The starting design was an 85-residue minibinder that sat against the helices and one strand of its target, an ABM domain-containing protein from Actinomycetes. All structures and binding effects described here were computed, not measured.

Target sequence: MTSAGSNEGGTVLELVVFRAKEGVTRERLLGTVDAVSEWARAQPGFVSRDLTYDAAGDRWVEMIWWTSTADAEASVKAAETSDLCAPMFALIDPESMLFLHGVPQIERVVA

Starting binder sequence: SEDFLEFGRVTLEDAERLLEKSKERGDEEAVKILERIIERIKEPKIESVPSRMSGAMMLALFPFMTDEQLNRILEKVLERLERLQ

Computed backbone of the complex, before any changes:
Amino acid sequence: MTSAGSNEGGTVLELVVFRAKEGVTRERLLGTVDAVSEWARAQPGFVSRDLTYDAAGDRWVEMIWWTSTADAEASVKAAETSDLCAPMFALIDPESMLFLHGVPQIERVVA
Amino acid sequence: SEDFLEFGRVTLEDAERLLEKSKERGDEEAVKILERIIERIKEPKIESVPSRMSGAMMLALFPFMTDEQLNRILEKVLERLERLQ
Repeated sequence: MTSAGSNEGGTVLELVVFRAKEGVTRERLLGTVDAVSEWARAQPGFVSRDLTYDAAGDRWVEMIWWTSTADAEASVKAAETSDLCAPMFALIDPESMLFLHGVPQIERVVA
Repeated sequence: SEDFLEFGRVTLEDAERLLEKSKERGDEEAVKILERIIERIKEPKIESVPSRMSGAMMLALFPFMTDEQLNRILEKVLERLERLQ
């Protein structure tokens, strides 16, 4: 079995739903992804990151797994001053955002 | 609008940091709203206010919000707090 290993050990989901600002293309938003991933890999407790797009609602869904709630919360504070996160943050419509941390209630079901 | 979508929390610390930053950039309307939020959190000792995003995320997005966007977001936080009391 060749799991990437990045999804194993995650205990807290950070779920973010947002629209980009008016006029921001998918390519422009996607151009910010690598910098944020680089930043995220350096954060204590980072496990994995997924970014998906819902075309019907014209919105993005980001899922980051963290080893603990404390690490997830610390990462948000660190993001406040991150030059690597800033380009993506500048493209987000702040009034569209939903942000939460979910704690798993079952073991991951895999094929 | 919808209470179901209010997954985040705004704490006293978050509100105080937002107040400091709002004063620094001269957003007098945000200052007014935040002072009311802080007053209402301290009595009857509410620990935090539900919001669509956490106060920490508001702080992270702060440089990228216009005054009008911040004001509207904070008004919703205050409205929610007032319904709790």

The binder's third helix formed the middle of the interface, laying A56, M57, L61 and F64 on a hydrophobic surface made of target V76, A86, F89, A90, P94, M97 and F99. In the preceding loop, binder R52 made a backbone-to-backbone hydrogen bond with target F99, while binder L5 and F7 leaned on the same target strand. From the first helix, binder R17 and K21 formed salt bridges with target E80. From the fourth, binder Q69 and I73 covered target P94 and E95, and binder R72 paired with the charge of that glutamate.

Each mutant was made from the template, meaning the best design so far, and compared with it.

## Mutant 1

Following R to Q at position 52 and A to P at position 56, the predicted complex was about equally stable. Binder Q52 kept the backbone bond to target F99 and traded packing on L98 for hydrogen bonds to the backbone of E95 and M97. Binder P56 reached target K77 as well as V76, but binder L5 lost target L98. Gains and losses may have cancelled, and neither change was kept.

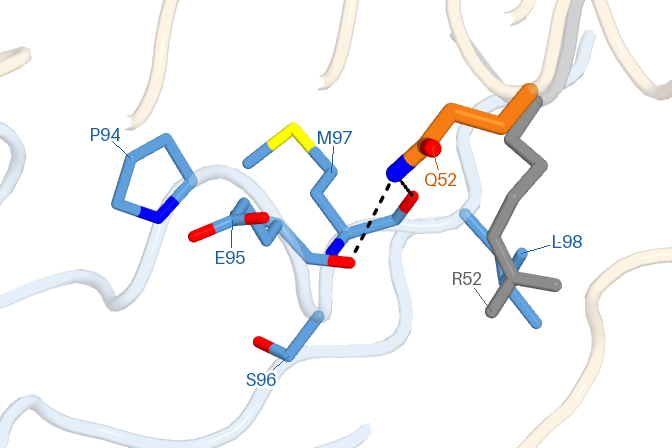
R to Q at position 52, with the old side chain in gray, the new one in orange and target P94 to L98 in blue. Each close-up shows one of several predicted models, with close polar atoms joined by dashes; the description keeps to bonds found in a majority of the models.

## Mutant 2

Basically, L to V at position 5 with F to I at position 64 pushed predicted binding far downward. In the template, binder L5 had touched target L98, and the ring of binder F64 had rested on target A86, F89 and A90. The mutant could not be placed reliably on the target. Losing the ring was a plausible cause, though the two changes were not separated.

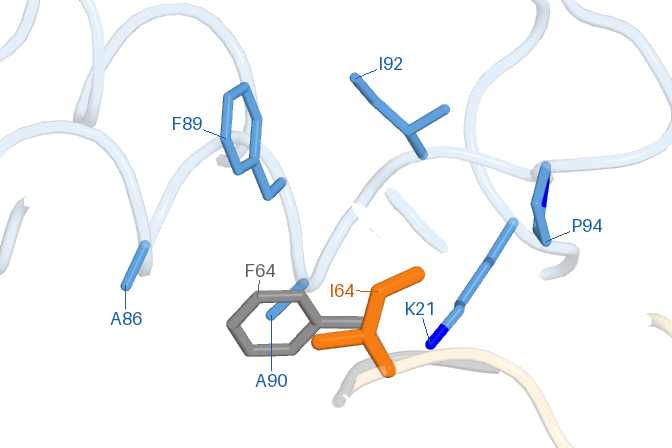
F to I at position 64, near target K21, A86, F89 and A90.

## Mutant 3

As for M to Q at position 57 with F to I at position 64, the pair greatly weakened predicted affinity. Again no trustworthy binding arrangement emerged. Besides removing the ring, this mutant put a polar amide where binder M57 had lain against hydrophobic target V76, M97 and F99, so either change could have been costly.

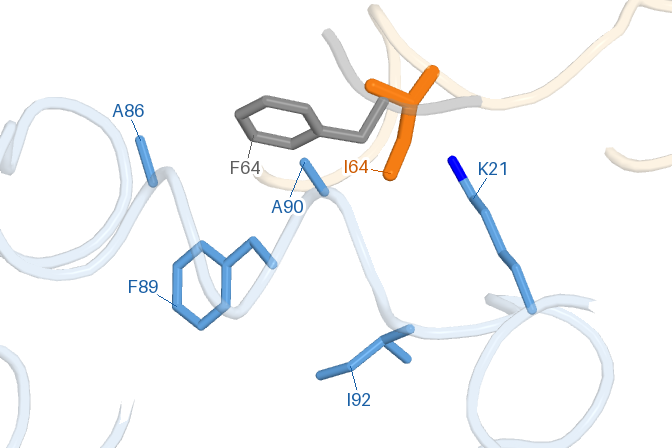
F to I at position 64, beside target A86, F89, A90 and I92.

## Mutant 4

By the model's reckoning, the mutant with F to P at position 64 was a far weaker binder than the template. This change alone was enough to leave its placement uncertain. Proline cannot cover the surface that phenylalanine did, and it may also have distorted the helical backbone that hydrogen-bonded to target K21.

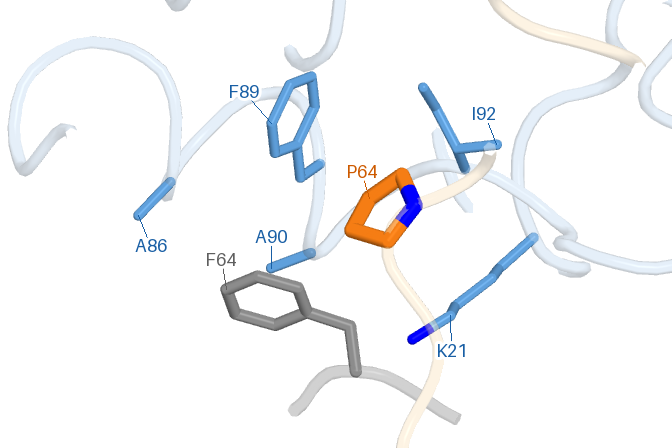
F to P at position 64, laid onto the template's pose near target K21, A86, F89 and A90.

## Mutant 5

Introduced into the binder, L to H at position 5 and L to V at position 59 gave a predicted affinity that was roughly conserved. Binder H5 only grazed target L98, whereas binder V59 settled against target E80 and binder R52 gained a hydrogen bond to the backbone of target M97. The leucine at position 5 seemed dispensable, and the template stayed the same.

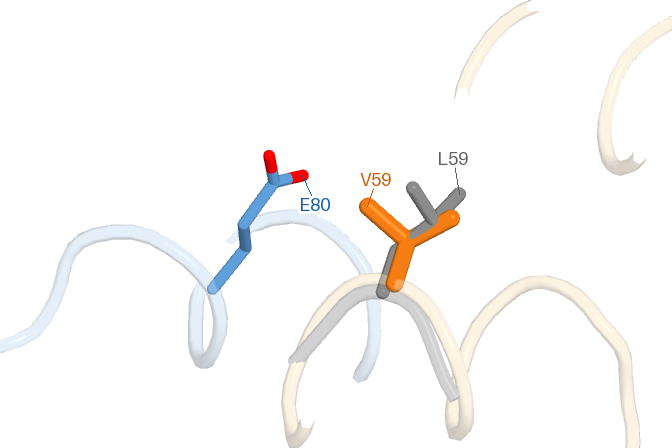
L to V at position 59, beside target E80.

## Mutant 6

When F to L at position 7 was made, binding was predicted to be comparable. The phenylalanine had spanned target L98 and L100, while the smaller leucine reached only L100. Full coverage of this strand apparently mattered little, and the change was not kept.

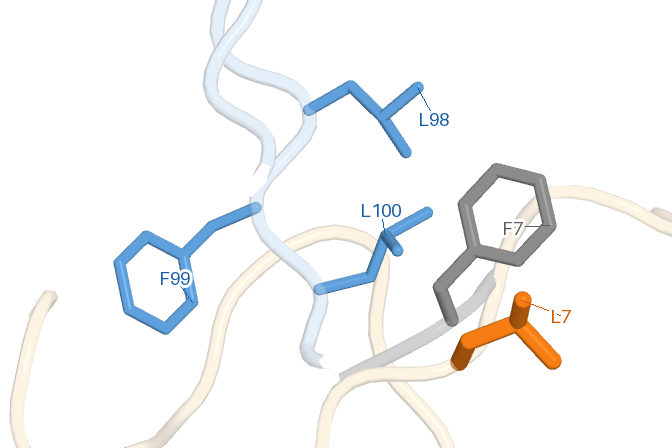
F to L at position 7, beside target L98, F99 and L100.

## Mutant 7

Following R to D at position 52 and M to F at position 57, the modelled complex was about as stable as the template, which stayed in place. Binder F57 retained the methionine's partners and added target F89, suggesting room for a larger hydrophobic group. Binder D52 held the backbone bond to target F99, but neither it nor binder L5 still rested on target L98.

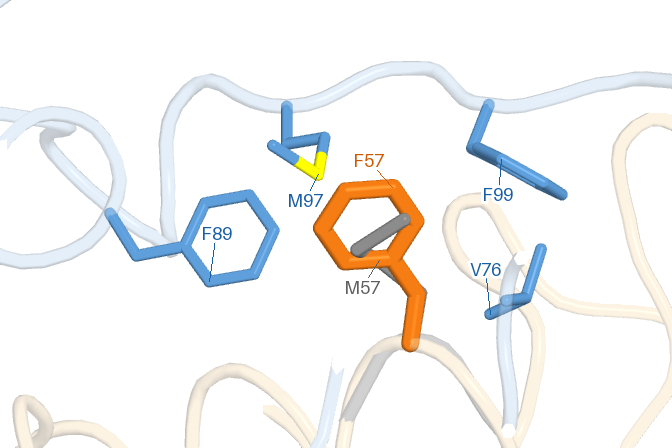
M to F at position 57, among target V76, F89, M97 and F99.

## Mutant 8

Together, L to V at position 61, F to L at position 64 and R to L at position 72 pushed predicted binding sharply downward. No dependable fit to the target was found. The changes shrank two side chains that had met target F89 and removed the charge that had paired with target E95, so the loss could not be assigned to any one of them.

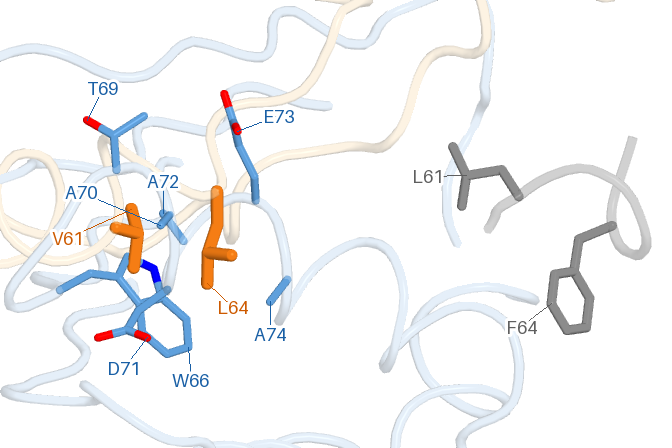
F to L at position 64 and L to V at position 61, laid onto the template's pose, with target W66 and T69 to A74.

## Mutant 9

As for R to M at position 52, A to S at position 56 and L to I at position 59, they left predicted affinity much as it was and were not kept. Binder M52 lost target L98 but preserved the backbone bond, and binder S56 still touched target V76. Target E80 gained packing from binder I59 and lost its salt bridge with binder K21, perhaps an even exchange.

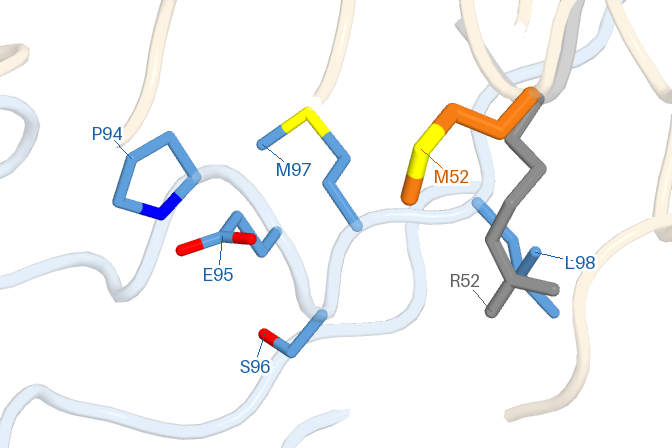
R to M at position 52, near target P94 to L98.

## Mutant 10

By the model's reckoning, K to G at position 45 made a far stronger binder, and this mutant became the template. Neither residue made steady contact with the target, and the only other difference at the interface was that binder L5 left target L98. The contacts did not explain the gain. Glycine allows unusual backbone angles, so it may have eased strain in its loop.

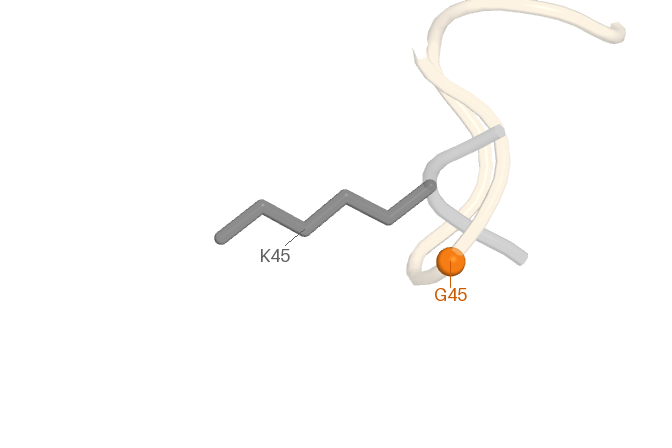
K to G at position 45, with no target residue close enough to be drawn.

## Mutant 11

Introduced into the new template, F to M at position 7 left computed affinity about the same and was not kept. The methionine had no lasting hold on target L98 or L100, both of which the ring had touched. As with leucine earlier, this suggested that packing from position 7 contributed little.

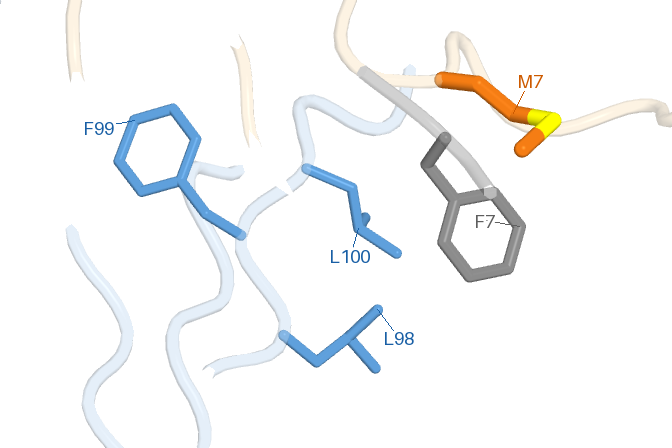
F to M at position 7, near target L98, F99 and L100.

## Mutant 12

When F to D at position 4 and G to A at position 8 were made, binding was predicted to be better, and both were carried forward. Before and after, binder position 4 had no steady target contact and position 8 merely brushed target F99. Any benefit may have arisen within the binder, from a more polar loop or a less flexible strand.

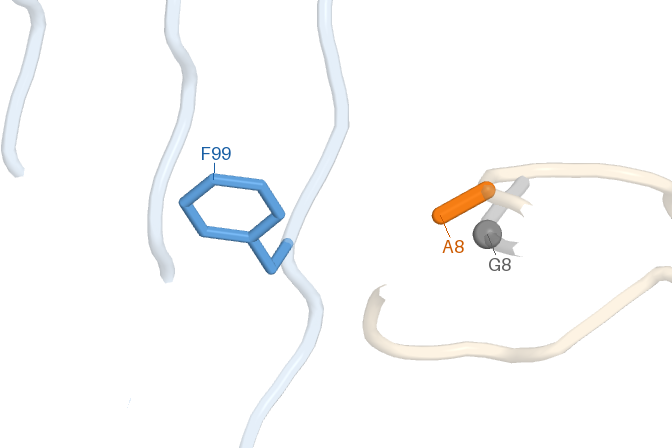
G to A at position 8, beside target F99.

## Mutant 13

Following L to F at position 59, F to Y at position 64 and I to V at position 73, the predicted complex was less stable. Binder Y64 preserved the phenylalanine's contacts, consistent with a need for an aromatic ring, and binder F59 lay against target E80. However, the shorter binder V73 lost target P94. Target K77 also gained a salt bridge with binder E13 while coming near the like charge of binder R17. No single cause was isolated.

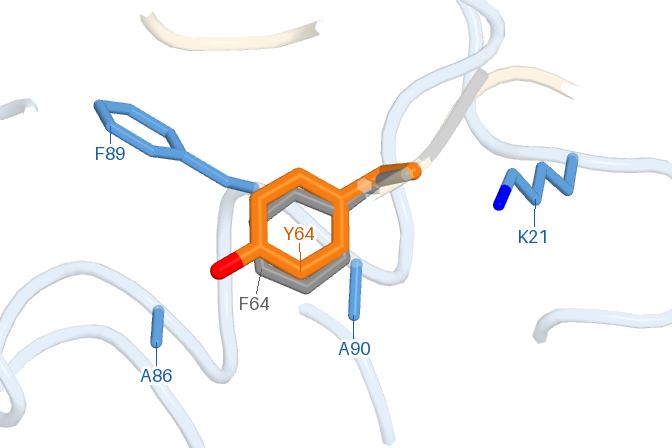
F to Y at position 64, with target K21, A86, F89 and A90.

## Mutant 14

Basically, E to K at position 29, Q to E at position 69 and L to A at position 81 pushed predicted binding upward, and all three entered the template. Binder positions 29 and 81 had no steady target contact in either form. Binder E69 still lay on target P94 and E95, but brought a negative charge close to target D93 and E95. That would normally be unfavorable, so the contacts left the gain unexplained.

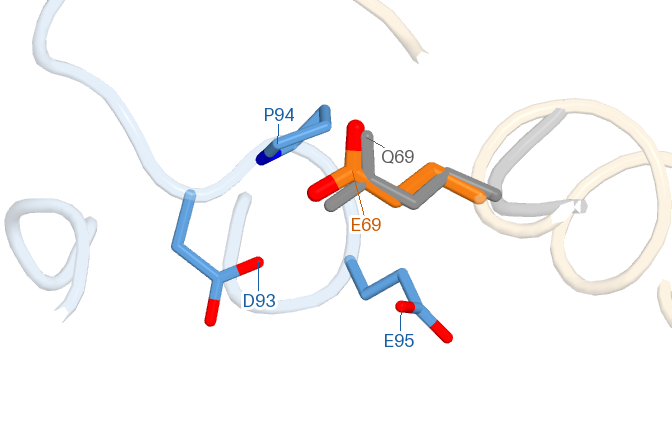
Q to E at position 69, beside target D93, P94 and E95.

## Mutant 15

As for I to F at position 73, it weakened predicted affinity. Isoleucine had fitted against target P94 and E95, whereas phenylalanine hardly reached P94. Binder E69 was no longer close to the charge of target E95, but this apparently did not compensate. The larger ring probably had the wrong shape for the site.

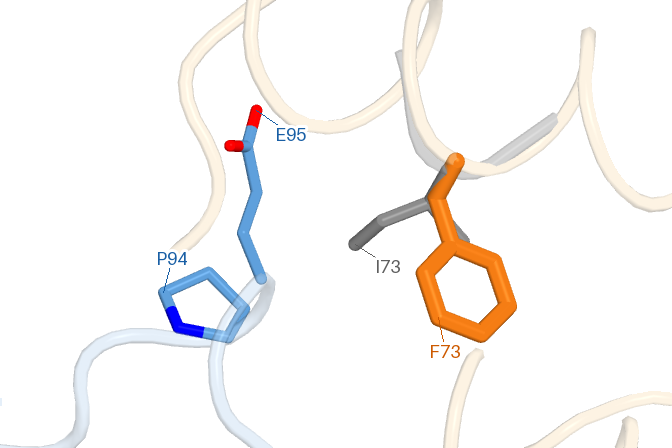
I to F at position 73, near target P94 and E95.

## Mutant 16

By the model's reckoning, R to F at position 52 made a weaker binder than the template. The backbone bond to target F99 survived, so the contacts offered no explanation. Glutamine, aspartate and methionine had been tolerated here, alongside other changes on an earlier template, which hinted that a bulky ring suited this loop less well.

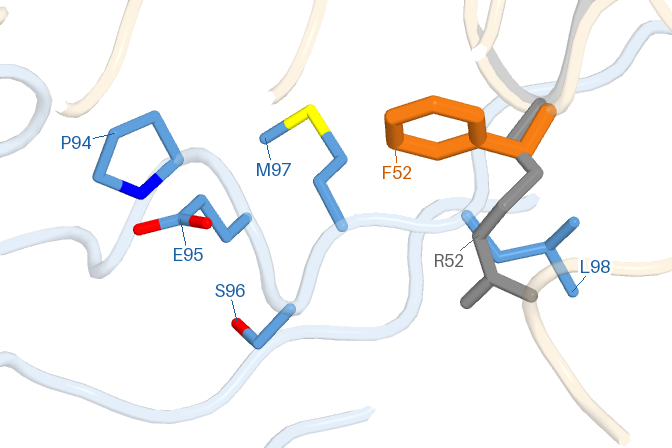
R to F at position 52, near target P94 to L98.

## Mutant 17

Introduced into the binder, E to W at position 13 and E to R at position 69 gave a predicted affinity that was severely compromised. Binder R69 kept its packing and replaced charge repulsion with a salt bridge to target D93, while binder W13 lost only a glancing contact with target K77. These contacts did not account for the drop, and showed that a new salt bridge need not mean a better design.

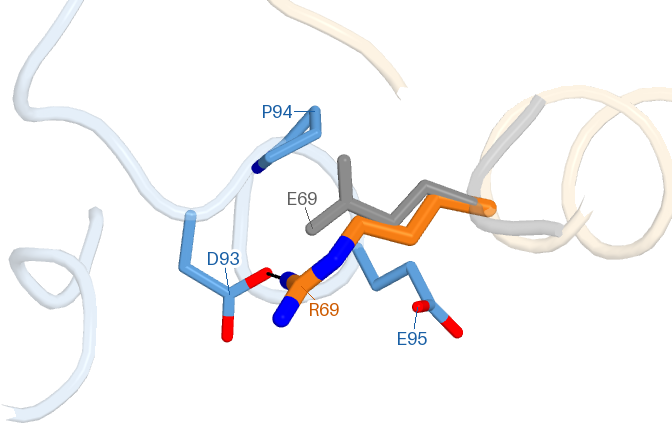
E to R at position 69, beside target D93, P94 and E95.

## Mutant 18

When R to Q at position 17, F to L at position 64 and M to H at position 65 were made, binding was expected to be far poorer. The binder could not be positioned with confidence. It had given up a charge that paired with target E80, the ring over target F89 and a hydrophobic partner for target P94, any of which could have mattered.

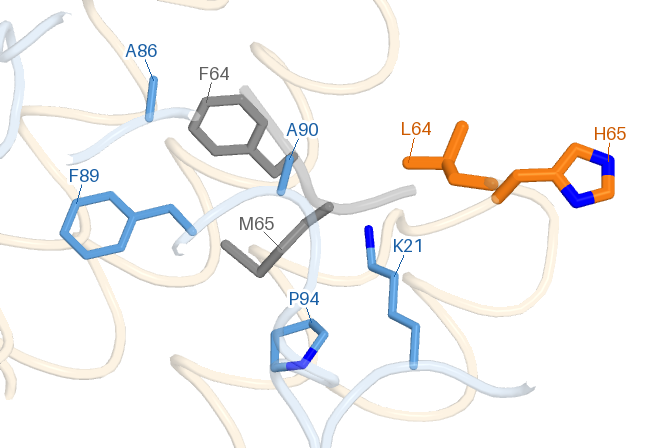
F to L at position 64 and M to H at position 65, laid onto the template's pose near target A86, F89, A90 and P94.

## Mutant 19

Following R to L at position 17 and R to H at position 72, the modelled complex was less stable. Binder L17 lost the salt bridge to target E80. Binder H72 still touched target E95, but offered a hydrogen bond in place of a salt bridge. At least one of these charge pairs probably contributed to binding.

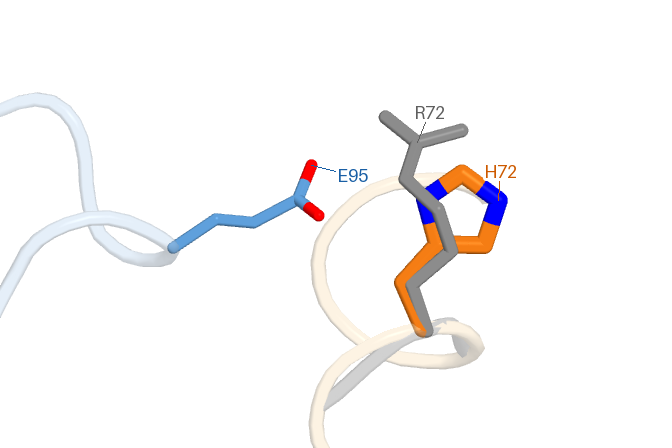
R to H at position 72, beside target E95.

## What the target wants from a binder

The best design was mutant 14, predicted to bind far better than the start and modelled with a confident interface. It carried F to D at position 4, G to A at position 8, E to K at position 29, K to G at position 45, Q to E at position 69 and L to A at position 81.

Final binder sequence: SEDDLEFARVTLEDAERLLEKSKERGDEKAVKILERIIERIKEPGIESVPSRMSGAMMLALFPFMTDEELNRILEKVLERAERLQ

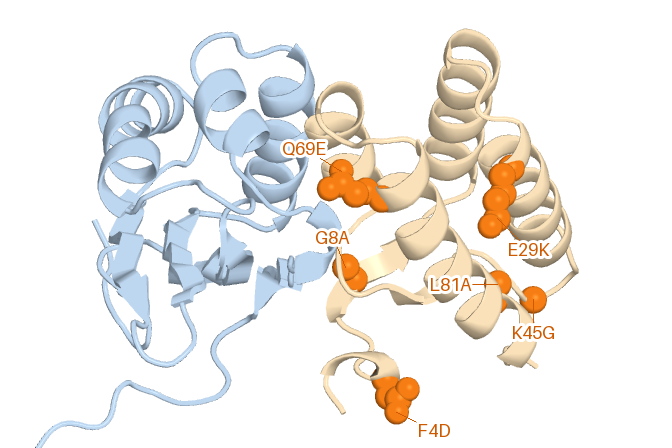
The final complex, with the target in pale blue, the binder in pale orange and the side chains that differ from the start as orange spheres.

The predictions favored an aromatic ring at binder position 64, preferably phenylalanine, over target A86, F89 and A90. Every mutant with isoleucine, leucine or proline there fared far worse, although only proline was tested alone. Beside the ring, they favored keeping hydrophobic side chains at positions 57, 61 and 65, with methionine or phenylalanine acceptable at 57. Around this core, they favored isoleucine at 73 against target P94, arginines at 17 and 72 facing target E80 and E95, and a backbone bond from position 52 to target F99. They argued against phenylalanine at 52 or 73, whereas binder positions 5, 7 and 56 were tolerant.

The predicted gains came with no new packing or bonds to the target, and only glycine at position 45 could be credited individually. Overall, the predictions favored preserving the hydrophobic core of the interface and its flanking salt bridges, keeping that loop glycine, and seeking improvements in the surrounding scaffold.